# A nanobody on the strands of ribosomal protein bS6

The target was bS6, a protein of the bacterial small ribosomal subunit. The site was a face of strands and adjoining loops, where aromatic and aliphatic side chains lay among charged ones.

Target sequence: MNAYELTVVLPGKITPAKKKQVLEKIESLIKTLKGKVKKIEEWGEIELAYTIKKNTTGFFLHFILELESKSGKILNSKFRLEEDIIRYLLIKGGDL

Starting nanobody: EVQLVESGGGLVQAGGSLRLSCVASGITRSMLAMAWYRQPPGNERDWVATIRPDTTSYADSVKGRFTVSRDNAKNTLYLQMNSLEPEDTATYYCWDYVNFIWGQGTLVTVSS

Predicted structure:
Amino acid sequence: MNAYELTVVLPGKITPAKKKQVLEKIESLIKTLKGKVKKIEEWGEIELAYTIKKNTTGFFLHFILELESKSGKILNSKFRLEEDIIRYLLIKGGDL
Amino acid sequence: EVQLVESGGGLVQAGGSLRLSCVASGITRSMLAMAWYRQPPGNERDWVATIRPDTTSYADSVKGRFTVSRDNAKNTLYLQMNSLEPEDTATYYCWDYVNFIWGQGTLVTVSS
């Protein structure tokens, strides 16, 4: 088990229903991988430095996770397929 | 676009203090979520501290010795390092969570 930080950016104008759906998908994936979600923070709607997939703002979610190293590749492949995730970054490390 | 430039690294004796700076340039944006990481010689990058508008967090190894802060008027992130130990020797990097960019790093060497 290693500590990971995950930042997920959704469209800034994402609906509450779609936001909840994405959150549930992420939590379900972590559980399936035998990982642990230590902390979730909603950082909210933030102006982007540049337009991403026609969005000028993004809704930022920040996660602190415990994962096995193999899980990183699986999460990357799943996040690339998610239409409502316009950007993400998974970084090894954190305060665990 | 946005660039991060760290400075303030150098050689310091154990028990000493040092303040690092990270200046954001290019597109002037609020520094909403920033972090410091460090890479000891020959090792992987380790998390040091994270700052957001209403919270700060520290790795256990630096708690009580290091303080992260920022000055939004100057687009500058700071790391005040006190009671430095030889194991604090590393290249220190700032990270911008919103813009997804790293700085180039500043070297801190703590001698016995």
């Amino acid at each position: 088990m290693n500590a990971y930080e995950l930042t997920v950016v959704l469209p800034g104008k994402i609906t509450p229903a779609k936001k909840k759906q994405v959150l549930e998908k992420i939590e379900s994936l972590i559980k399936t991988l035998k990982g642990k979600v230590k902390k979730i923070e909603e950082w909210g709607e933030i102006e982007l430095a540049y337009t991403i997939k026609k969005n000028t703002t993004g809704f930022f979610l920040h996660f602190i996770l415990e994962l096995e190293s193999k899980s990183g590749k699986i999460l990357n492949s799943k996040f690339r397929l998610e239409e409502d995730i316009i950007r993400y970054l998974l970084i090894k490390g954190g305060d665990l | 676009e946005v660039q991060l430039v760290e400075s303030g690294g150098g050689l310091v004796q154990a028990g000493g203090s040092l303040r690092l700076s990270c200046v954001a340039s290019g597109i002037t944006r609020s520094m909403l979520a920033m972090a410091w990481y460090r890479q000891p010689p020959g090792n992987e990058r380790d998390w040091v501290a994270t700052i957001r508008p209403d919270t700060t967090s520290y790795a256990d190894s630096v708690k009580g010795r290091f303080t992260v802060s920022r000055d939004n008027a100057k687009n500058t992130l700071y790391l005040q390092m006190n009671s430095l130990e030889p194991e604090d020797t590393a290249t220190y990097y700032c990270w911008d969570y919103v813009n997804f960019i790293w700085g180039q790093g500043t070297l801190v060497t703590v001698s016995s």

Structures and effects on binding were all computed from interface models and scores, with no experiments. Residues are numbered sequentially along each chain, not by an antibody scheme. Every replacement was in the binder, and each variant was compared with the parent, the best design up to that point.

## CDR3 and the target's strands

The first variant combined R29L and Y97L. R29, in CDR1, had formed a salt bridge with target E47, while Y97, in CDR3, hydrogen-bonded to target E5 and lay against W43. Predicted affinity was much lower, and no reliable binding mode emerged. Leucine could supply neither polar interaction, though the two losses could not be separated.

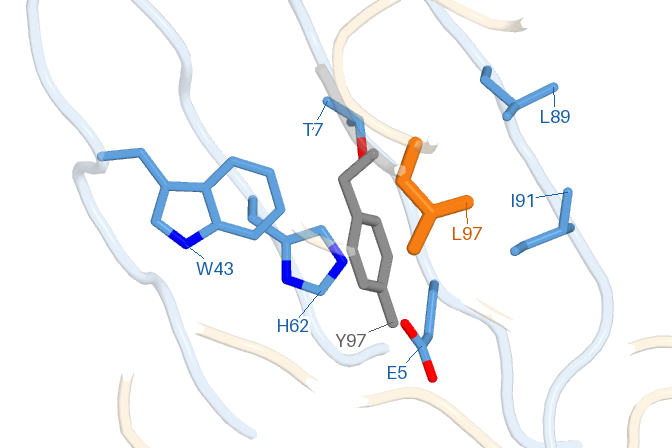
Y97L near target E5, T7 and W43, with the old side chain gray, the new one orange and target residues blue. These views use one predicted model apiece and draw its polar contacts as dashes; some don't hold up in repeat predictions, and the text doesn't count them.

V98W enlarged a CDR3 residue that rested on target I46. It was predicted to weaken binding greatly, leaving the nanobody's placement uncertain. The indole was probably too bulky for this spot.

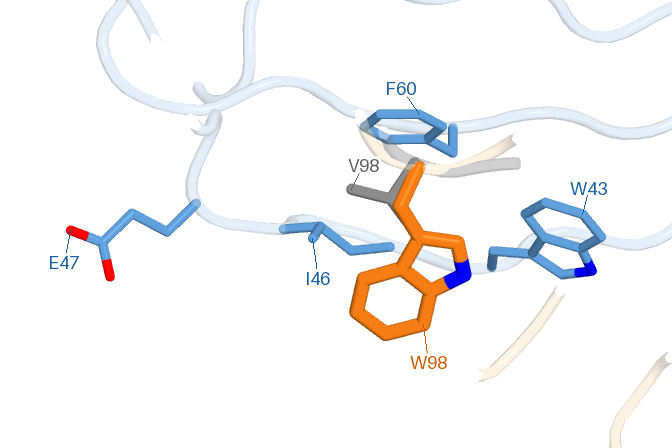
V98W beside target W43, I46 and F60.

A33E, V98P and F100Y came together. A33 had touched target W43, V98 touched I46, and F100 spanned target V9, R87, Y88 and L89. The variant was far inferior by the score and could not be docked convincingly. A charge against an aromatic ring, a constrained backbone or an added hydroxyl might each have been responsible.

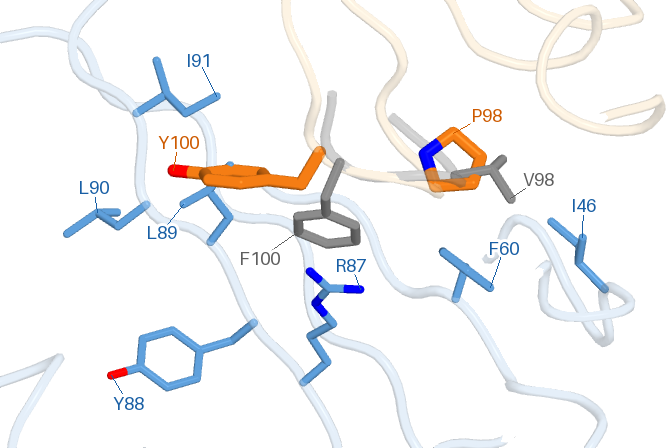
F100Y and V98P, overlaid on the parent's pose, near target I46, R87, Y88 and L89.

W95F reduced the CDR3 ring lying on target L89. Predicted affinity increased, and this variant became the parent. F95 kept that contact, while binder framework residue W47 gained packing on target E5 and I64 and a backbone hydrogen bond to K92. Although some CDR3 packing was lost, the smaller ring may have let the framework settle closer.

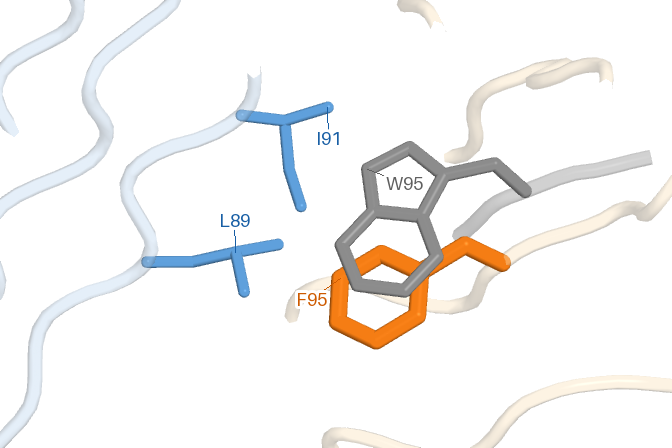
W95F with target L89 and I91.

## CDR3 with its CDR1 and CDR2 neighbors

R52L and F100A replaced a CDR2 arginine lying on target W43 and the ring covering target R87, Y88 and L89. Predicted affinity decreased. L52 still met W43, but A100 only grazed R87. New hydrogen bonds from the CDR3 backbone to R87 apparently did not make up for the pair's lost packing.

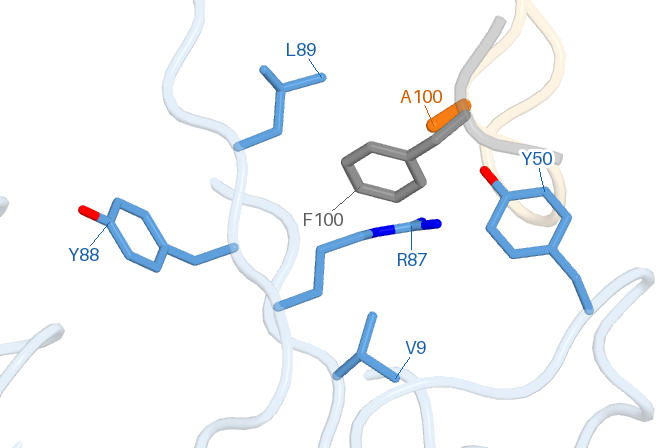
F100A opposite target R87, Y88 and L89.

R29V was paired with Y97M. R29 had bridged to target E47, and Y97 had bonded to target E5 while touching T7 and W43. The pair was predicted to weaken binding. V29 made no lasting contact and M97 merely brushed its surroundings, so either missing polar interaction could have mattered.

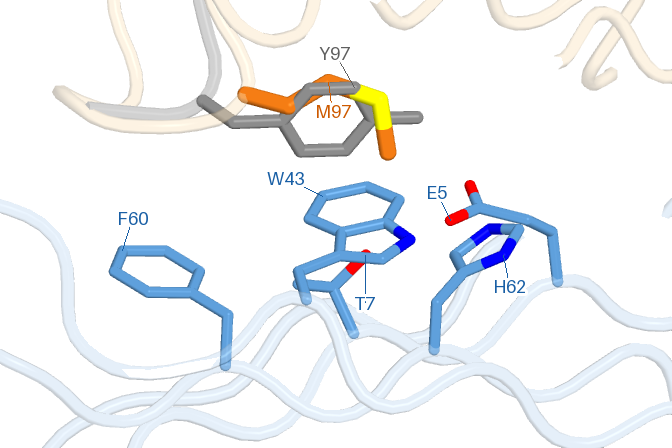
Y97M among target E5, T7, W43 and H62.

R29K exchanged the positive residue facing target E47 for another. Predicted affinity was essentially unchanged, and the parent was retained. Lysine preserved the salt bridge, suggesting that either cation could serve here.

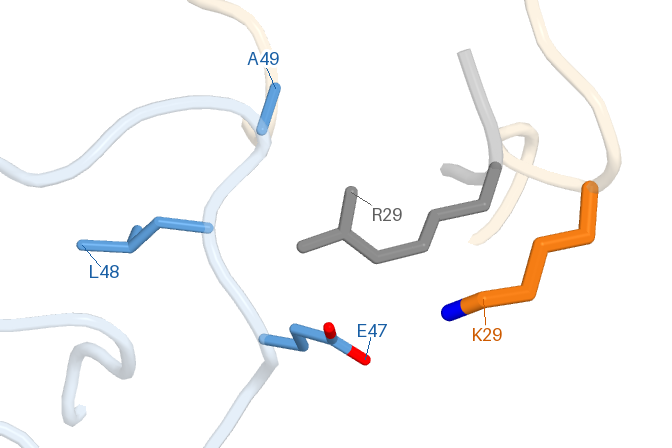
R29K beside target E47.

S57R, F95W and Y97N altered a CDR2 serine just reaching target K39 and E41, the ring on target L89, and the tyrosine bonded to target E5. Predicted affinity fell sharply, with no dependable model of the complex. Since the starting design had docked with W95, the other two replacements were likelier causes.

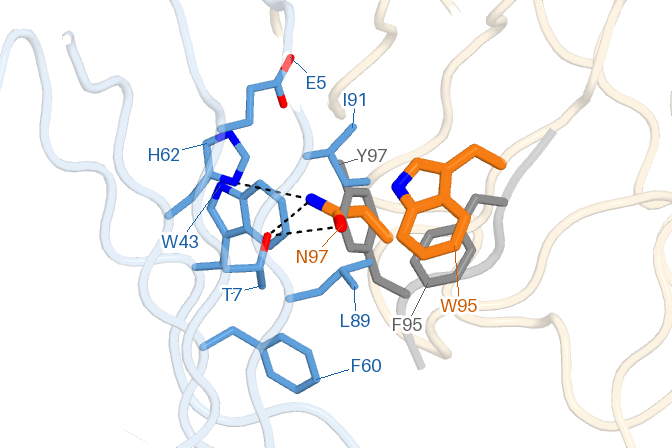
Y97N and F95W near target E5, W43 and L89.

In the next variant, R29K accompanied N99W and F100M. R29 had paired with target E47, N99 had touched target A49 and bonded through its backbone to target Y50, and F100 covered R87 to L89. This combination was far inferior by the score. K29 lost steady contact, W99 retained only A49, and M100 only R87. R29K alone had been neutral, which pointed toward the CDR3 changes.

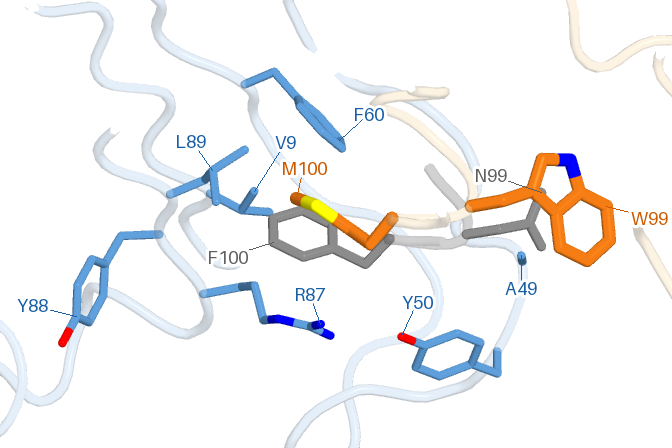
F100M and N99W near target A49, Y50 and R87.

## The CDR3 aromatics, F100 and Y97

F100K put a charged chain in place of the ring on target R87, Y88 and L89. Predicted affinity was lower. K100 reached R87 and L89 but not Y88, and binder W47 lost the contacts gained with W95F. A flexible cation beside an arginine was probably a poor substitute for a flat hydrophobic surface.

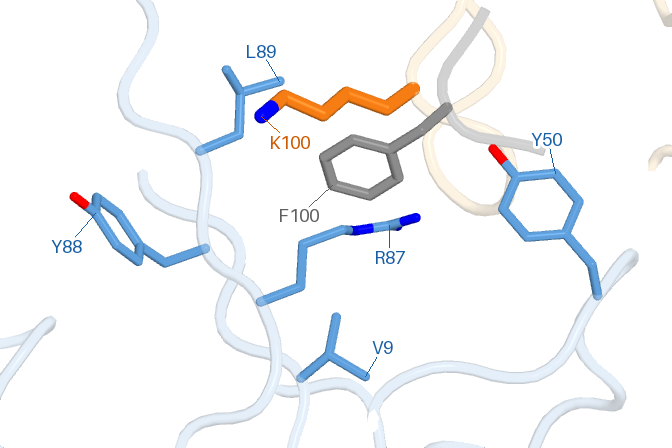
F100K facing target R87, Y88 and L89.

Y97P removed the side chain that bonded to target E5 and lay on T7 and W43. This single replacement was predicted to weaken binding severely, and no trustworthy pose remained. Proline lacked both hydroxyl and aromatic ring, and may also have distorted CDR3.

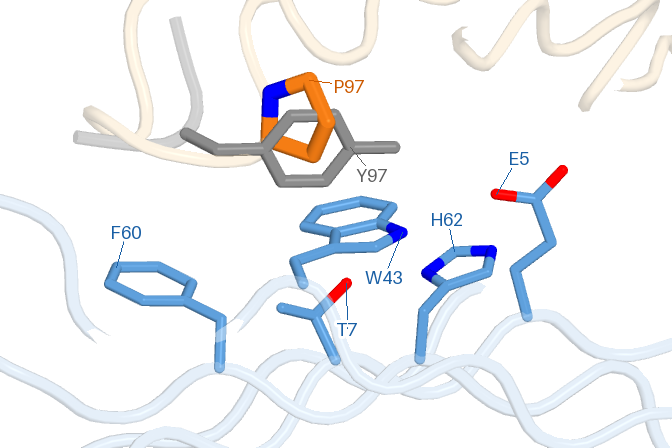
Y97P near target E5, T7 and W43.

F100L kept a hydrophobic side chain where phenylalanine had covered target R87, Y88 and L89. The variant was inferior by the score. The nanobody shifted, and L100 touched target T7, R87 and L89 but, like lysine, missed Y88. Hydrophobicity alone seemed insufficient without the ring's breadth.

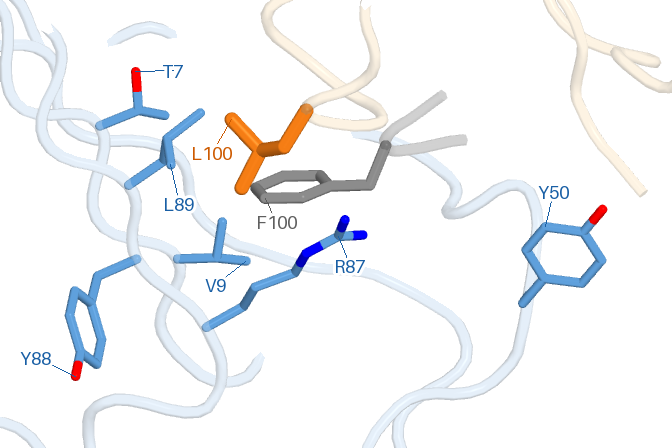
F100L with target T7, R87, Y88 and L89.

## The loops around target W43 and I46

I27V and L32F both lay in CDR1, where I27 had no persistent target contact and L32 skimmed target I46. Predicted affinity was higher, and both were carried forward. V27 remained uninvolved, whereas F32 packed on target W43 and I46. The pose shifted, giving binder R52 a salt bridge to target E41 at the expense of W47's earlier contacts. The new ring was the plausible contributor, although it was never tested alone.

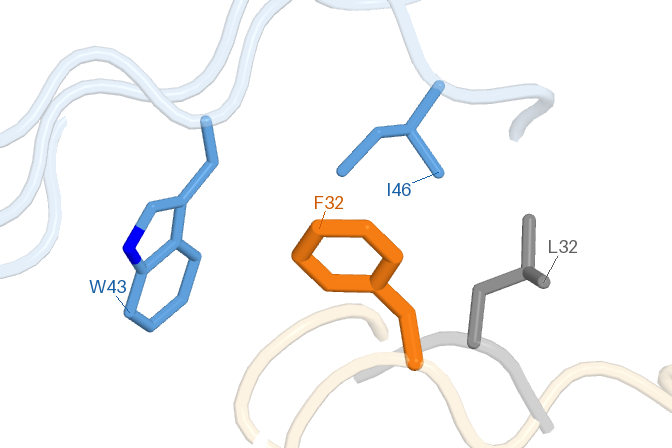
L32F beside target W43 and I46.

V98I added one carbon to a side chain now touching target I46 and F60. It was predicted to strengthen binding and entered the parent. I98 kept both contacts and also reached target W43. A modest extension apparently filled space that tryptophan, in an earlier parent, may have overcrowded.

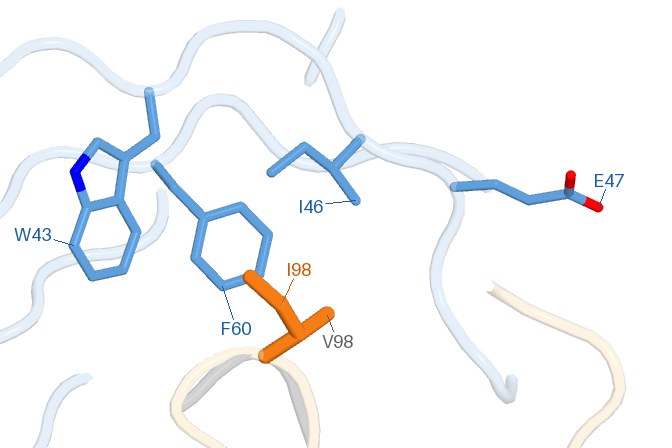
V98I among target W43, I46 and F60.

R52P replaced the arginine that bridged to target E41, lay on W43 and sat near the like-charged K39. Predicted affinity decreased steeply. P52 still touched W43, but the pose moved and binder F32 lost its hold on that ring. Losing the salt bridge and constraining CDR2 probably outweighed any relief from repulsion.

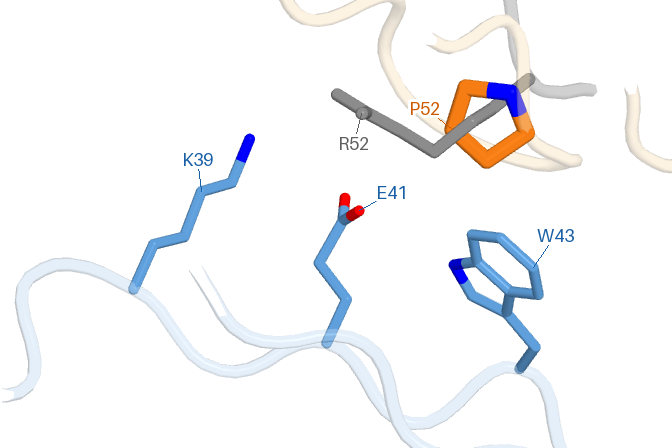
R52P near target K39, E41 and W43.

V27I, R29K and M34Q changed CDR1, and of the three old residues only R29 had engaged the target steadily, at E47. The variant was superior by the score and became the parent. K29 kept the salt bridge, while I27 and Q34 made no stable target contact. The contacts did not explain the gain.

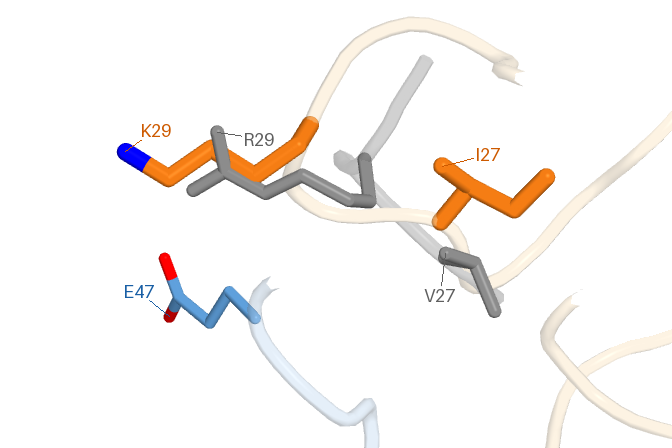
R29K and V27I, shown with target E47.

F32D, A33G and I98L altered three residues resting on target W43, with F32 also touching I46, and I98 both I46 and F60. Predicted affinity was far lower. In a shifted pose, D32 scarcely reached I46, G33 made no steady contact, and L98 kept only I46. Together they uncovered much of the hydrophobic patch, the likely cause.

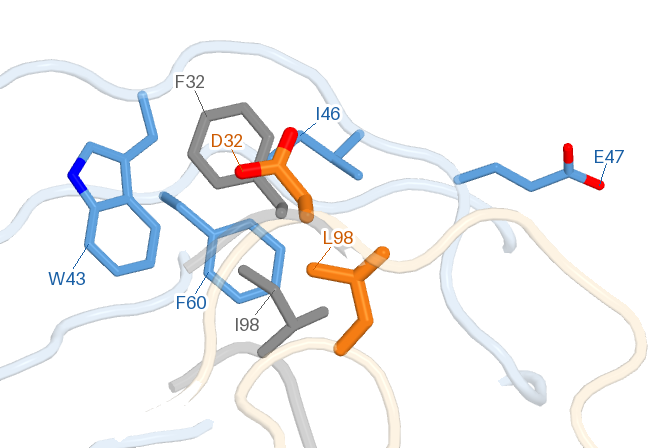
I98L and F32D near target W43, I46 and F60.

K29Y, T50N and F100W replaced the partner of target E47, a binder threonine grazing target E5, and the ring now spanning target T7, V9 and R87 to L89. They were predicted to weaken binding substantially. Y29 met target A49, N50 hydrogen-bonded to target H62, and W100 kept all but T7. The pose moved, and the salt bridges to target E47 and K92 disappeared, perhaps costing more than the new contacts supplied.

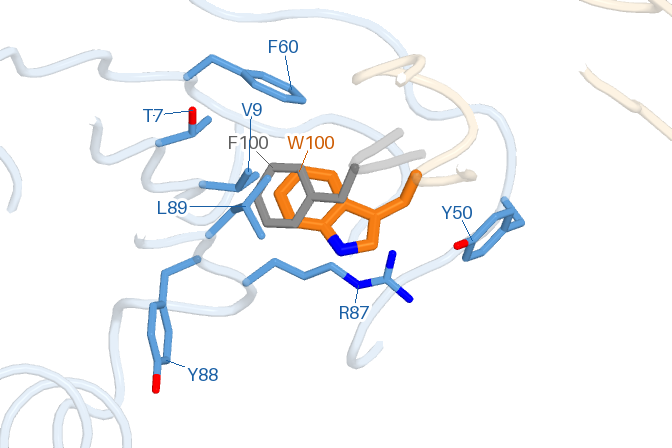
F100W near target V9, R87, Y88 and L89.

## The interface as a whole

The best design came from the V27I, R29K and M34Q variant. Relative to the start it carried R29K, L32F, M34Q, W95F and V98I, with much higher predicted affinity and a confidently modelled interface.

Final nanobody: EVQLVESGGGLVQAGGSLRLSCVASGITKSMFAQAWYRQPPGNERDWVATIRPDTTSYADSVKGRFTVSRDNAKNTLYLQMNSLEPEDTATYYCFDYINFIWGQGTLVTVSS

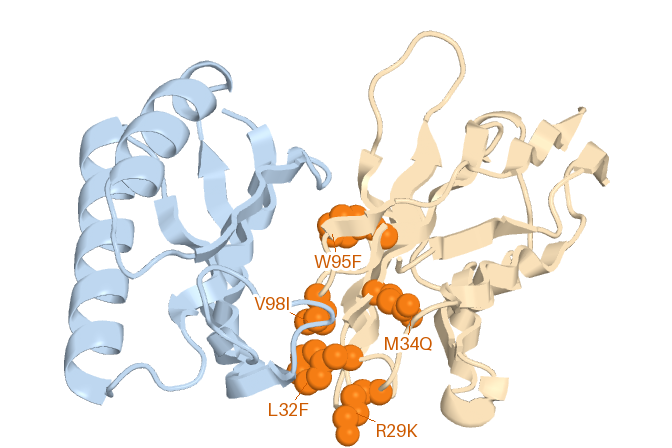
The final complex, with the target pale blue, the binder pale orange and side chains differing from the start as orange spheres.

The predictions favored close hydrophobic cover of two target patches. Around target W43, I46 and F60, this came from binder F32, A33 and a medium-sized branched residue at 98, best isoleucine. Along target R87 to I91, they favored phenylalanine at binder positions 95 and 100, with framework Y37 and W102 also packing on I91.

Polar partners completed the preferred interface: binder Y97 and Y37 hydrogen-bonding to target E5, lysine or arginine at 29 for target E47, R52 for target E41, and framework E44 for target K92. The predictions argued against tryptophan at 95 or 98, proline at 52 or 97, and lysine or leucine at 100. Variants that removed the charge at 29 or put acids at 32 or 33 also fared poorly, although these always carried other replacements too.